The target was an aminoglycoside phosphotransferase domain-containing protein from Kribbella capetownensis, and the sequence used may cover only one domain of it. Its binding site spanned helices and loops, mixing exposed hydrophobic side chains with acidic and basic ones. All structures and all changes in binding described here came from computation, not from experiment.

Target sequence: MTRERKGSVQSMRSSPVSRATLSLGSWCSEAWFSAALDGLVEAEGNVPVGGDALVHNDVRSDNLCFVGRRVVLVDWAQAIRGNPQQDLASALSTLPLEGGPDPFDVPPDGGPWAAHIAGQCARRAAHETQAPQWLRMVFQRIAVSCLNWASRSLDLPPWTGPHWSEIR

Starting minibinder, 66 residues: MSIFTVARLADDFKKENPEYQGNYDLRPLYDKAKGYFVVYVLDSRDEPVRAYRPNEERDRLVEIPI

The two are predicted to dock like this:
Amino acid sequence: MTRERKGSVQSMRSSPVSRATLSLGSWCSEAWFSAALDGLVEAEGNVPVGGDALVHNDVRSDNLCFVGRRVVLVDWAQAIRGNPQQDLASALSTLPLEGGPDPFDVPPDGGPWAAHIAGQCARRAAHETQAPQWLRMVFQRIAVSCLNWASRSLDLPPWTGPHWSEIR
Amino acid sequence: MSIFTVARLADDFKKENPEYQGNYDLRPLYDKAKGYFVVYVLDSRDEPVRAYRPNEERDRLVEIPI
């Protein structure tokens, strides 16, 4: 999807289902979302997703193996050409859910990637209606975590929604 | 171990244990105080009444103290 300036966050503006999921039940007030949306959309549009490097595209703890001090990435079924920063951002998006560090404390300029991932996960939770509910819940948790990350990194209105662990 | 695996196990466990359907919520999360993933069984007041964790094989839940 390299041609789209419209990311997953912007489609929430124009999609009642995605917006309703974002605003109604799980994770943020309409007031917060309305105040933050323009900044999220701008940041997502600036995320540098393109490139020619090998990208694993599914970095998460299930796909990491530790052999002594070495880390081995497995399950390259989703691999693409692109920007390898995507793999770092993907890893950082799930680490707080798994006892890892706050991604705000790790790299500079994480806000665009946080907005990008939040949009993707919110869209998946809303639109993948055939996915099991537990998987949709995990995507909602990632989205909420990434919205908190984005709000701090981009100096948007402070996140006022729930902690990701409260998402059911 | 990942949040994906624990969330799936919690969902499977609730389906297999009808006593938890209805007035209980099974909430998977990483518990920083314990240092591992936990599935808490919460009552209608969101109070934890039971706790579980994945076994070593990561294919079922075993009960642990709250």

In the starting model, the binder's N-terminus hydrogen-bonded to the target's Ser61 and Asp62. On the binder's first helix, Ile3 lay against the target's Leu97 and Glu98, while Phe4, Ala7, Arg8 and Asp11 gathered around the target's Trp134. The binder's first strand ran from the target's Arg168, past Met137 and Arg141, to Glu98 and Gly99. Each mutant was built on the best design so far, the incumbent, and compared with it.

Val6Ala was predicted to improve binding. This position on the binder's first helix made no steady contact with the target before or after the swap. Elsewhere, the backbone of binder Ser2 gained a hydrogen bond to the target's Ser61, and binder Leu29 settled against the target's Ser165. The smaller side chain may have let the helix sit a little differently, though any such effect was indirect. Ala6 was carried forward.

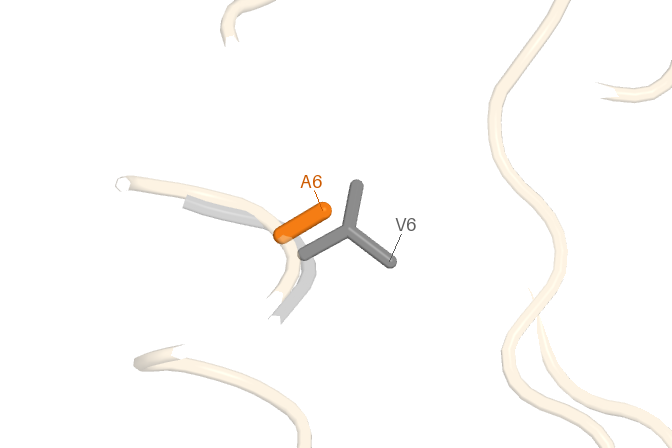
Val6Ala, with no target residue near enough to draw; in the close-ups the old side chain is gray, the new one orange and target residues blue. The close-ups each come from a single predicted structure, whose polar contacts are dashed; a bond that most other predictions lack is treated as absent in the text.

With Thr5Pro + Leu29Glu + Lys32Pro + Ile64Val, predicted affinity fell steeply. Thr5, on the first helix, had hydrogen-bonded to the target's Asp62, which proline only grazed. Strand residue 29 lost its contact with the target's Ser165 and loop residue 32 lost the target's Gly99, while loop residue 64 stayed clear of the interface. The binder also gave up its N-terminal hydrogen bonds to the target's Ser61 and its contact with the target's Phe139. Proline restricts the backbone and has no amide hydrogen to donate, but the blame could not be assigned to any one swap.

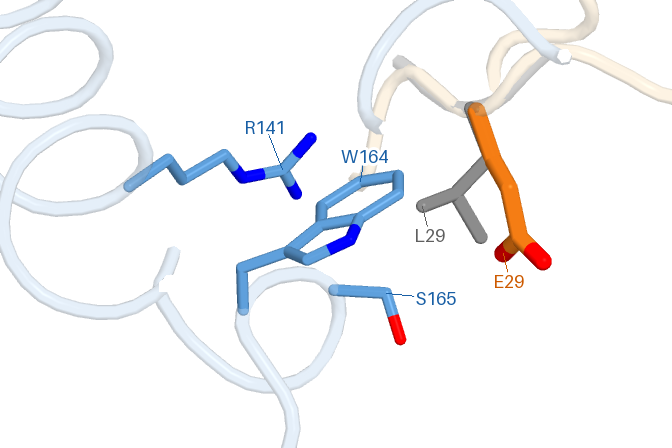
Leu29Glu, shown with the target's Arg141, Trp164 and Ser165.

Pro28Tyr was computed to be strongly unfavorable. The proline, in the binder's first strand, had rested on the target's Met137 while its backbone hydrogen-bonded to the target's Arg141. Tyrosine kept that bond but leaned on Arg141 in place of Met137, and the binder's contacts with the target's Ser61 and Phe139 disappeared. The compact, nonpolar proline probably fitted the methionine in a way that a large aromatic ring could not.

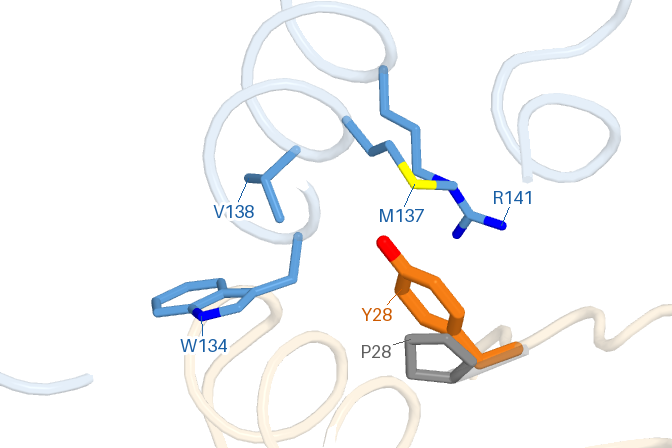
Pro28Tyr beside the target's Trp134, Met137, Val138 and Arg141.

Tyr30Leu was expected to reduce affinity greatly. Both residues, further along the same strand, lay against the target's Glu98 and Gly99, so the local partners did not explain the loss. Further off, binder Met1 lost its hydrogen bond to the target's Ser61, and binder Phe4 drew away from the target's Phe139. A flat ring may cover the exposed backbone around a glycine better than a branched side chain does.

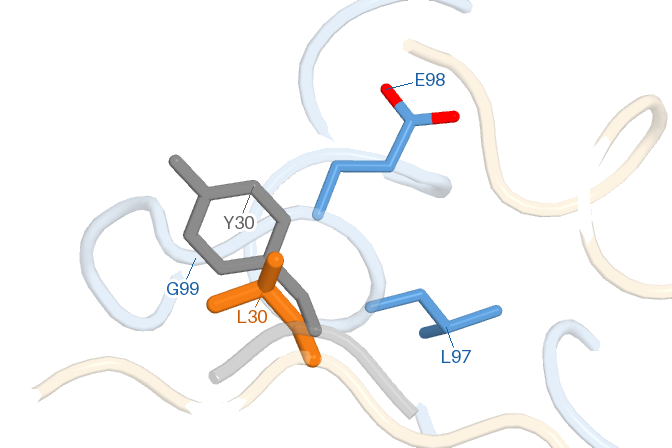
Tyr30Leu with the target's Leu97, Glu98 and Gly99.

Lys32Glu was predicted to impair binding severely. The lysine had reached from a binder loop to the target's Gly99. With glutamate, the binder could not be placed on the target with confidence, so no new contacts could be trusted. Reversing the charge close to the target's acidic Glu98 may have introduced repulsion.

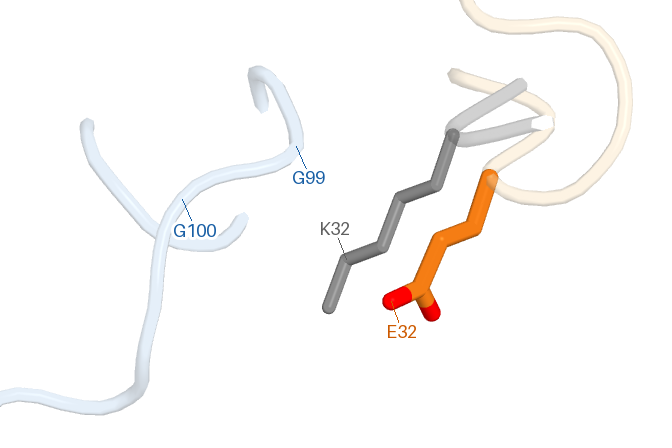
Lys32Glu near the target's Gly99 and Gly100.

For Pro48Val, predicted affinity rose. Neither residue at this binder loop position touched the target steadily, and the only gain was that binder Arg27 now lay against the target's Arg168. That hardly explained the result, although releasing the proline's backbone constraint might have let the binder adjust. This mutant became the incumbent.

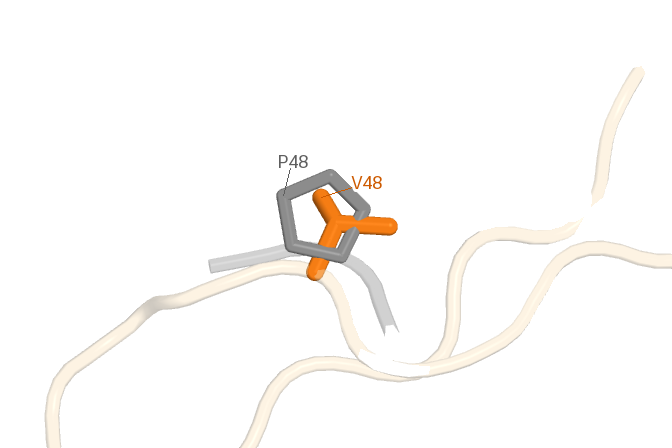
Pro48Val, which has no target residue close enough to be shown.

Arg27Gln was predicted to be helpful. The arginine, on the binder's first strand, had held a positive charge near the target's Arg141 and Arg168. Glutamine stayed against Arg168 and formed a hydrogen bond with Arg141. A neutral amide can accept a hydrogen bond from arginine without being repelled, so relief of the charge clash, perhaps aided by the new bond, was a likely cause. Gln27 passed into the incumbent.

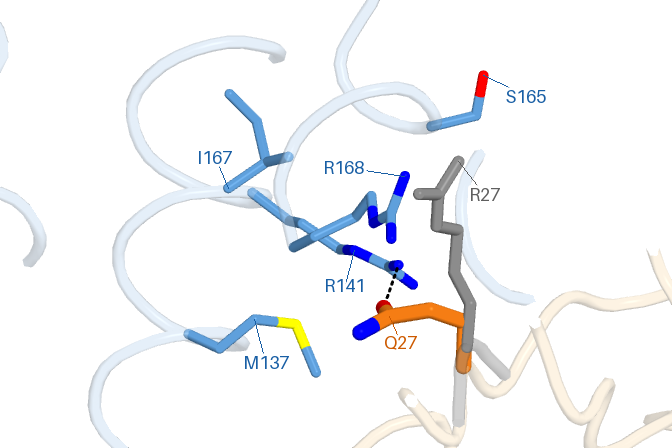
Arg27Gln among the target's Met137, Arg141, Ser165, Ile167 and Arg168.

Asp11Glu was computed to be unfavorable. On the first helix, the aspartate had touched the target's Trp134. The longer glutamate kept that contact, reached the target's Gln133 and hydrogen-bonded to the backbone of Trp134. These additions did not account for the outcome, and showed that a richer set of contacts need not mean better predicted binding. The incumbent kept Asp11.

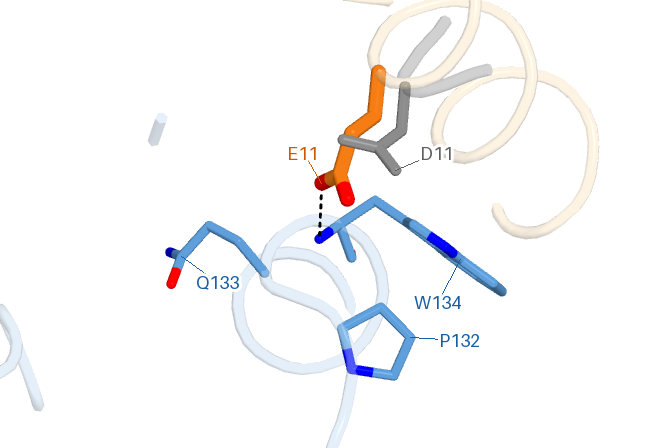
Asp11Glu with the target's Pro132, Gln133 and Trp134.

Pro28Asp was expected to reduce affinity sharply. Where proline had engaged the target's Met137 and Arg141, the aspartate mutant yielded no reliable bound arrangement. An acid might have seemed a natural partner for Arg141, but it also put a charge beside the methionine and removed the ring that constrained the strand. Together with the tyrosine result, this suggested that the site favored proline's shape and nonpolar surface.

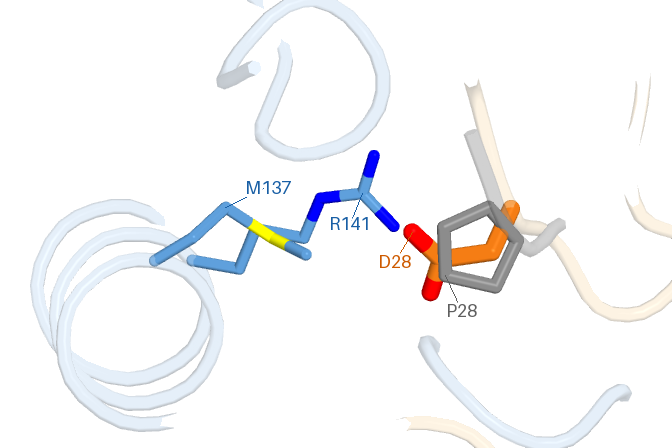
Pro28Asp, laid onto the earlier design's pose, with the target's Met137 and Arg141.

Glu56Pro left predicted affinity about where it was. This binder loop position had no lasting contact with the target as either residue, and apparently tolerated a stiffer backbone. The swap was not kept.

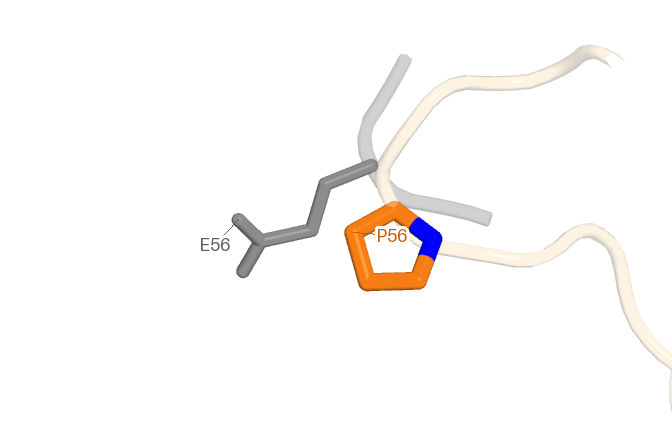
Glu56Pro, with no target residue within drawing range.

Phe4Arg + Thr5Asn + Asp11Glu + Gln27Leu was predicted to improve binding. Binder Phe4 had touched the target's Arg60, Trp134, Leu135, Val138, Phe139 and Ile142. Arginine kept only Arg60, Trp134 and Leu135, and brought a like charge close to Arg60. Binder Asn5 merely brushed the target's Asp62, to which threonine had hydrogen-bonded, and binder Leu27 traded the hydrogen bond to the target's Arg141 for faint contacts with Arg141, Ser165, Ile167 and Arg168. The binder's N-terminal backbone also lost its hydrogen bonds to the target's Ser61 and Asp62.

On the other side of the balance, binder Glu11 again reached the target's Gln133 and the backbone of Trp134, and binder Asp25 gained packing against the target's Arg168. Arginine can lie along a tryptophan ring, and leucine kept position 27 uncharged, but the contacts gave no clear explanation for the gain. No swap could be credited individually, particularly as Asp11Glu alone had been predicted to be harmful. All four were carried forward.

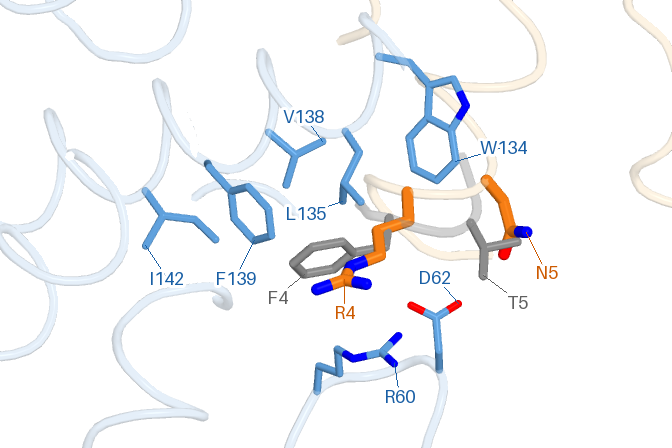
Phe4Arg and Thr5Asn with the target's Arg60, Asp62, Trp134, Leu135, Val138, Phe139 and Ile142.

Ser2Thr + Leu27Ser + Leu29Trp + Asp46Glu was predicted to be very harmful. Near the binder's N-terminus, Thr2 kept the hydrogen bond to the target's Asp62 and pressed against Ser61 and Asp62. Binder Ser27 restored a hydrogen bond to the target's Arg141 and lay against Arg168, with which binder loop residue 46 kept its salt bridge. The visible loss was at strand position 29, where tryptophan scarcely reached the target's Ser165, a steady partner for leucine. The bulky ring may have fitted poorly, but it was never tested alone.

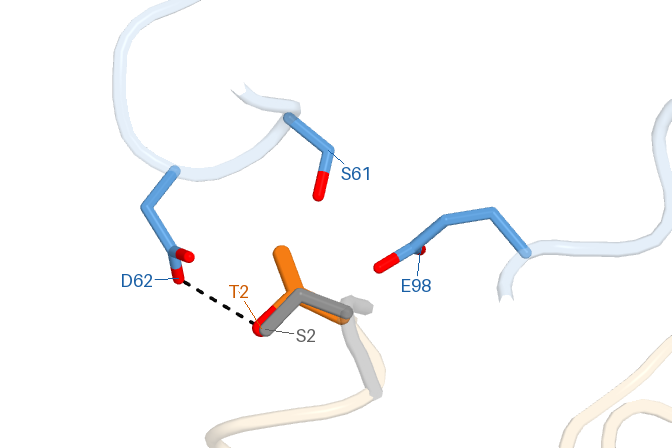
Ser2Thr next to the target's Ser61, Asp62 and Glu98.

Lys32Arg was predicted to be harmless, though no improvement. Arginine preserved the loop's positive charge and its contact with the target's Gly99, and added hydrogen bonds to the backbone of Gly99 and Gly100. Such bonds at an exposed edge may do little more than replace those to water. Lys32 stayed.

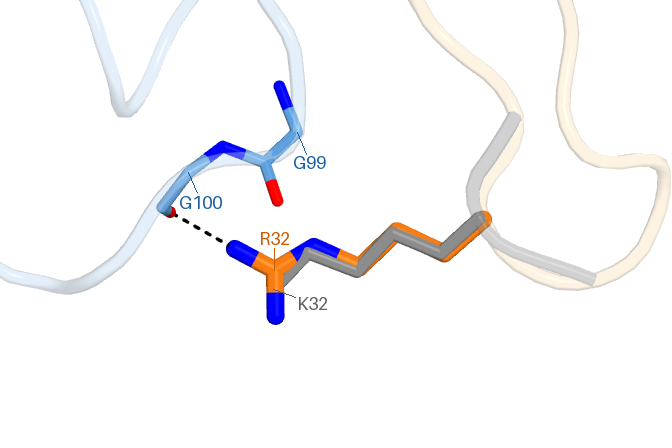
Lys32Arg with the target's Gly99 and Gly100.

Tyr30Phe was computed to be roughly neutral. Phenylalanine covered the target's Glu98 and Gly99 as tyrosine had. Set beside the leucine mutant, this implied that the aromatic ring mattered at this strand position and the hydroxyl was dispensable. The incumbent retained Tyr30.

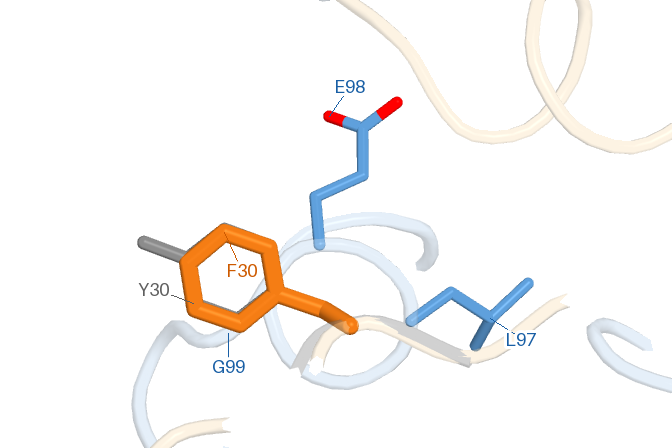
Tyr30Phe against the target's Leu97, Glu98 and Gly99.

With Arg8Lys + Asp25Ser + Pro28Tyr + Lys32Asn, predicted affinity dropped a long way. Binder Lys8 still rested on the target's Trp134, but binder Ser25 could not keep the salt bridge to the target's Arg168, and binder Asn32 hardly reached the target's Gly99. Binder Tyr28 once more left the target's Met137 for Arg141. Binder Leu27 and Leu42 gained contact with the target's Arg168, while binder Arg4 came near the like-charged target residue Arg124. Pro28Tyr had been strongly unfavorable alone in an earlier incumbent and may have been enough, so the cost of losing the salt bridge remained unknown.

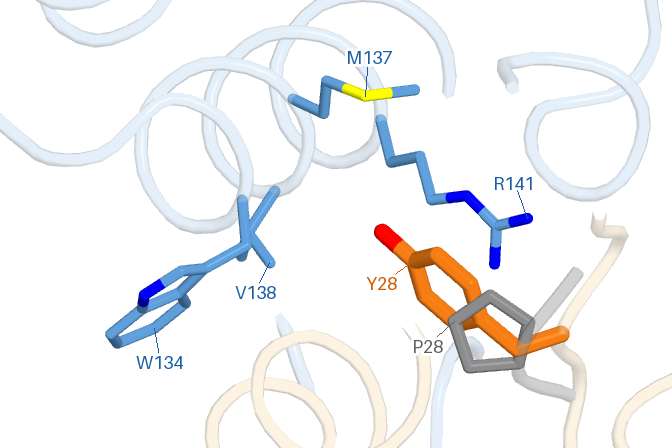
Pro28Tyr, shown with the target's Trp134, Met137, Val138 and Arg141.

Arg4Phe + Glu11Arg + Tyr30Trp + Lys32Asp was predicted to impair binding drastically. The binder adopted a different pose. Its residue 4 left the target's Arg60, Trp134 and Leu135 for Phe33, Leu40, Ala118 and Gly119, and its residue 11 left Gln133 and Trp134 to touch the target's Leu37 and form a salt bridge with Asp38. Binder Trp30 lay on the target's Arg123, away from Glu98 and Gly99, and binder Asp32 found no steady partner. An acid at position 32 echoed the Lys32Glu result, but with four swaps and a displaced binder the cause was uncertain.

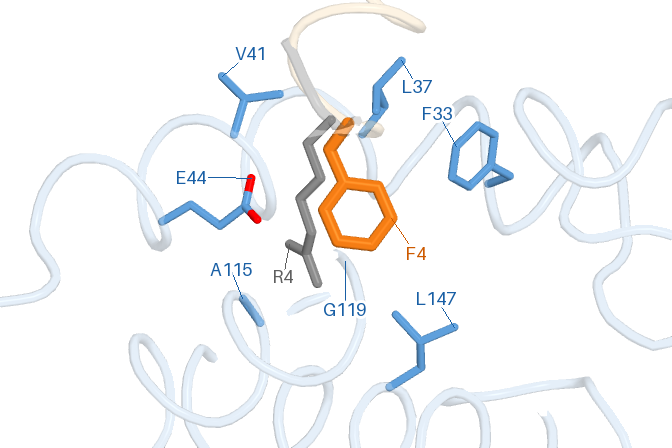
Arg4Phe, with the old binder laid onto the new pose, beside the target's Phe33, Leu37, Val41, Glu44, Ala115, Gly119 and Leu147.

Lys32His made little difference to predicted binding. Histidine kept the loop in contact with the target's Gly99. Since histidine is mostly uncharged at neutral pH, the position seemed not to require a full positive charge, provided it reached the glycine and was not acidic. The incumbent was unchanged.

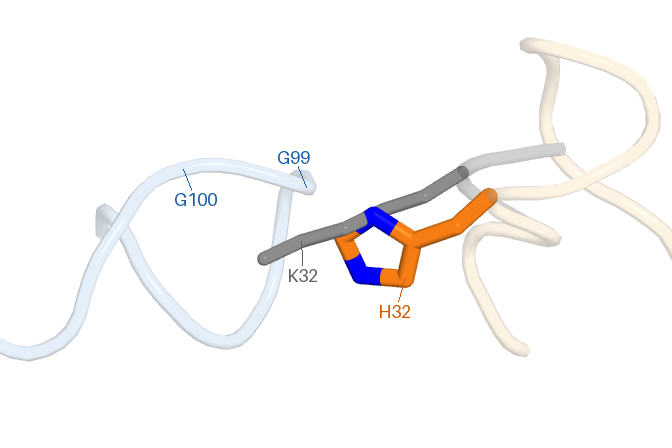
Lys32His near the target's Gly99 and Gly100.

The best design overall differed from the start by Phe4Arg + Thr5Asn + Val6Ala + Asp11Glu + Arg27Leu + Pro48Val. It was predicted to bind far better than the starting minibinder, and its interface was modelled with confidence.

Final sequence: MSIRNAARLAEDFKKENPEYQGNYDLLPLYDKAKGYFVVYVLDSRDEVVRAYRPNEERDRLVEIPI

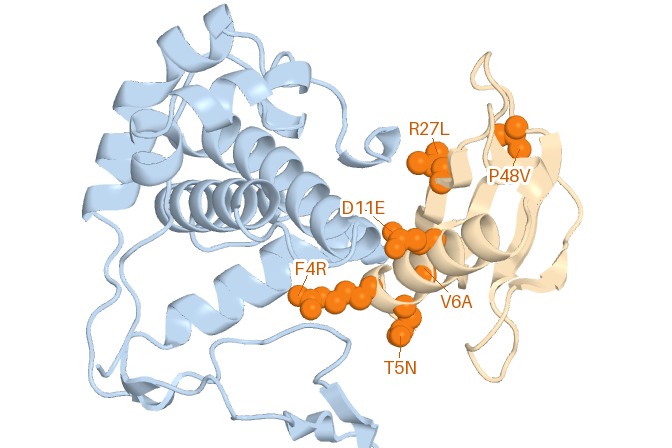
The whole final complex, with the target pale blue, the binder pale orange and side chains that differ from the start as orange spheres.

The predictions favored a binder that laid a helix across the target's Trp134 and a strand between its Arg168 and Gly99. On the helix, Arg4, Ala7, Arg8 and Glu11 surrounded the tryptophan, although Arg4 and Glu11 were favored only as part of a combination. Hydrophobic binder Ile3 covered the target's Leu97, Glu98 and Val138, binder Phe37 also met Glu98, and binder Ser2 hydrogen-bonded to the target's Asp62. Binder Asp25 and Asp46 supplied acidic partners for the target's Arg168, and binder Leu29 lay on its Ser165, though none of these was tested alone. Away from the interface, Ala6 and Val48 were each computed to be favorable.

The clearest preferences lay in and just beyond the binder's first strand: an uncharged residue at 27 beside the target's Arg141 and Arg168, proline at 28 against its Met137, tyrosine or phenylalanine at 30 over its Glu98 and Gly99, and lysine, arginine or histidine at 32 against its Gly99. The predictions argued against arginine at 27, a bulky or acidic replacement at 28, leucine at 30 and an acid at 32, and against trusting an added hydrogen bond as a sign of tighter binding.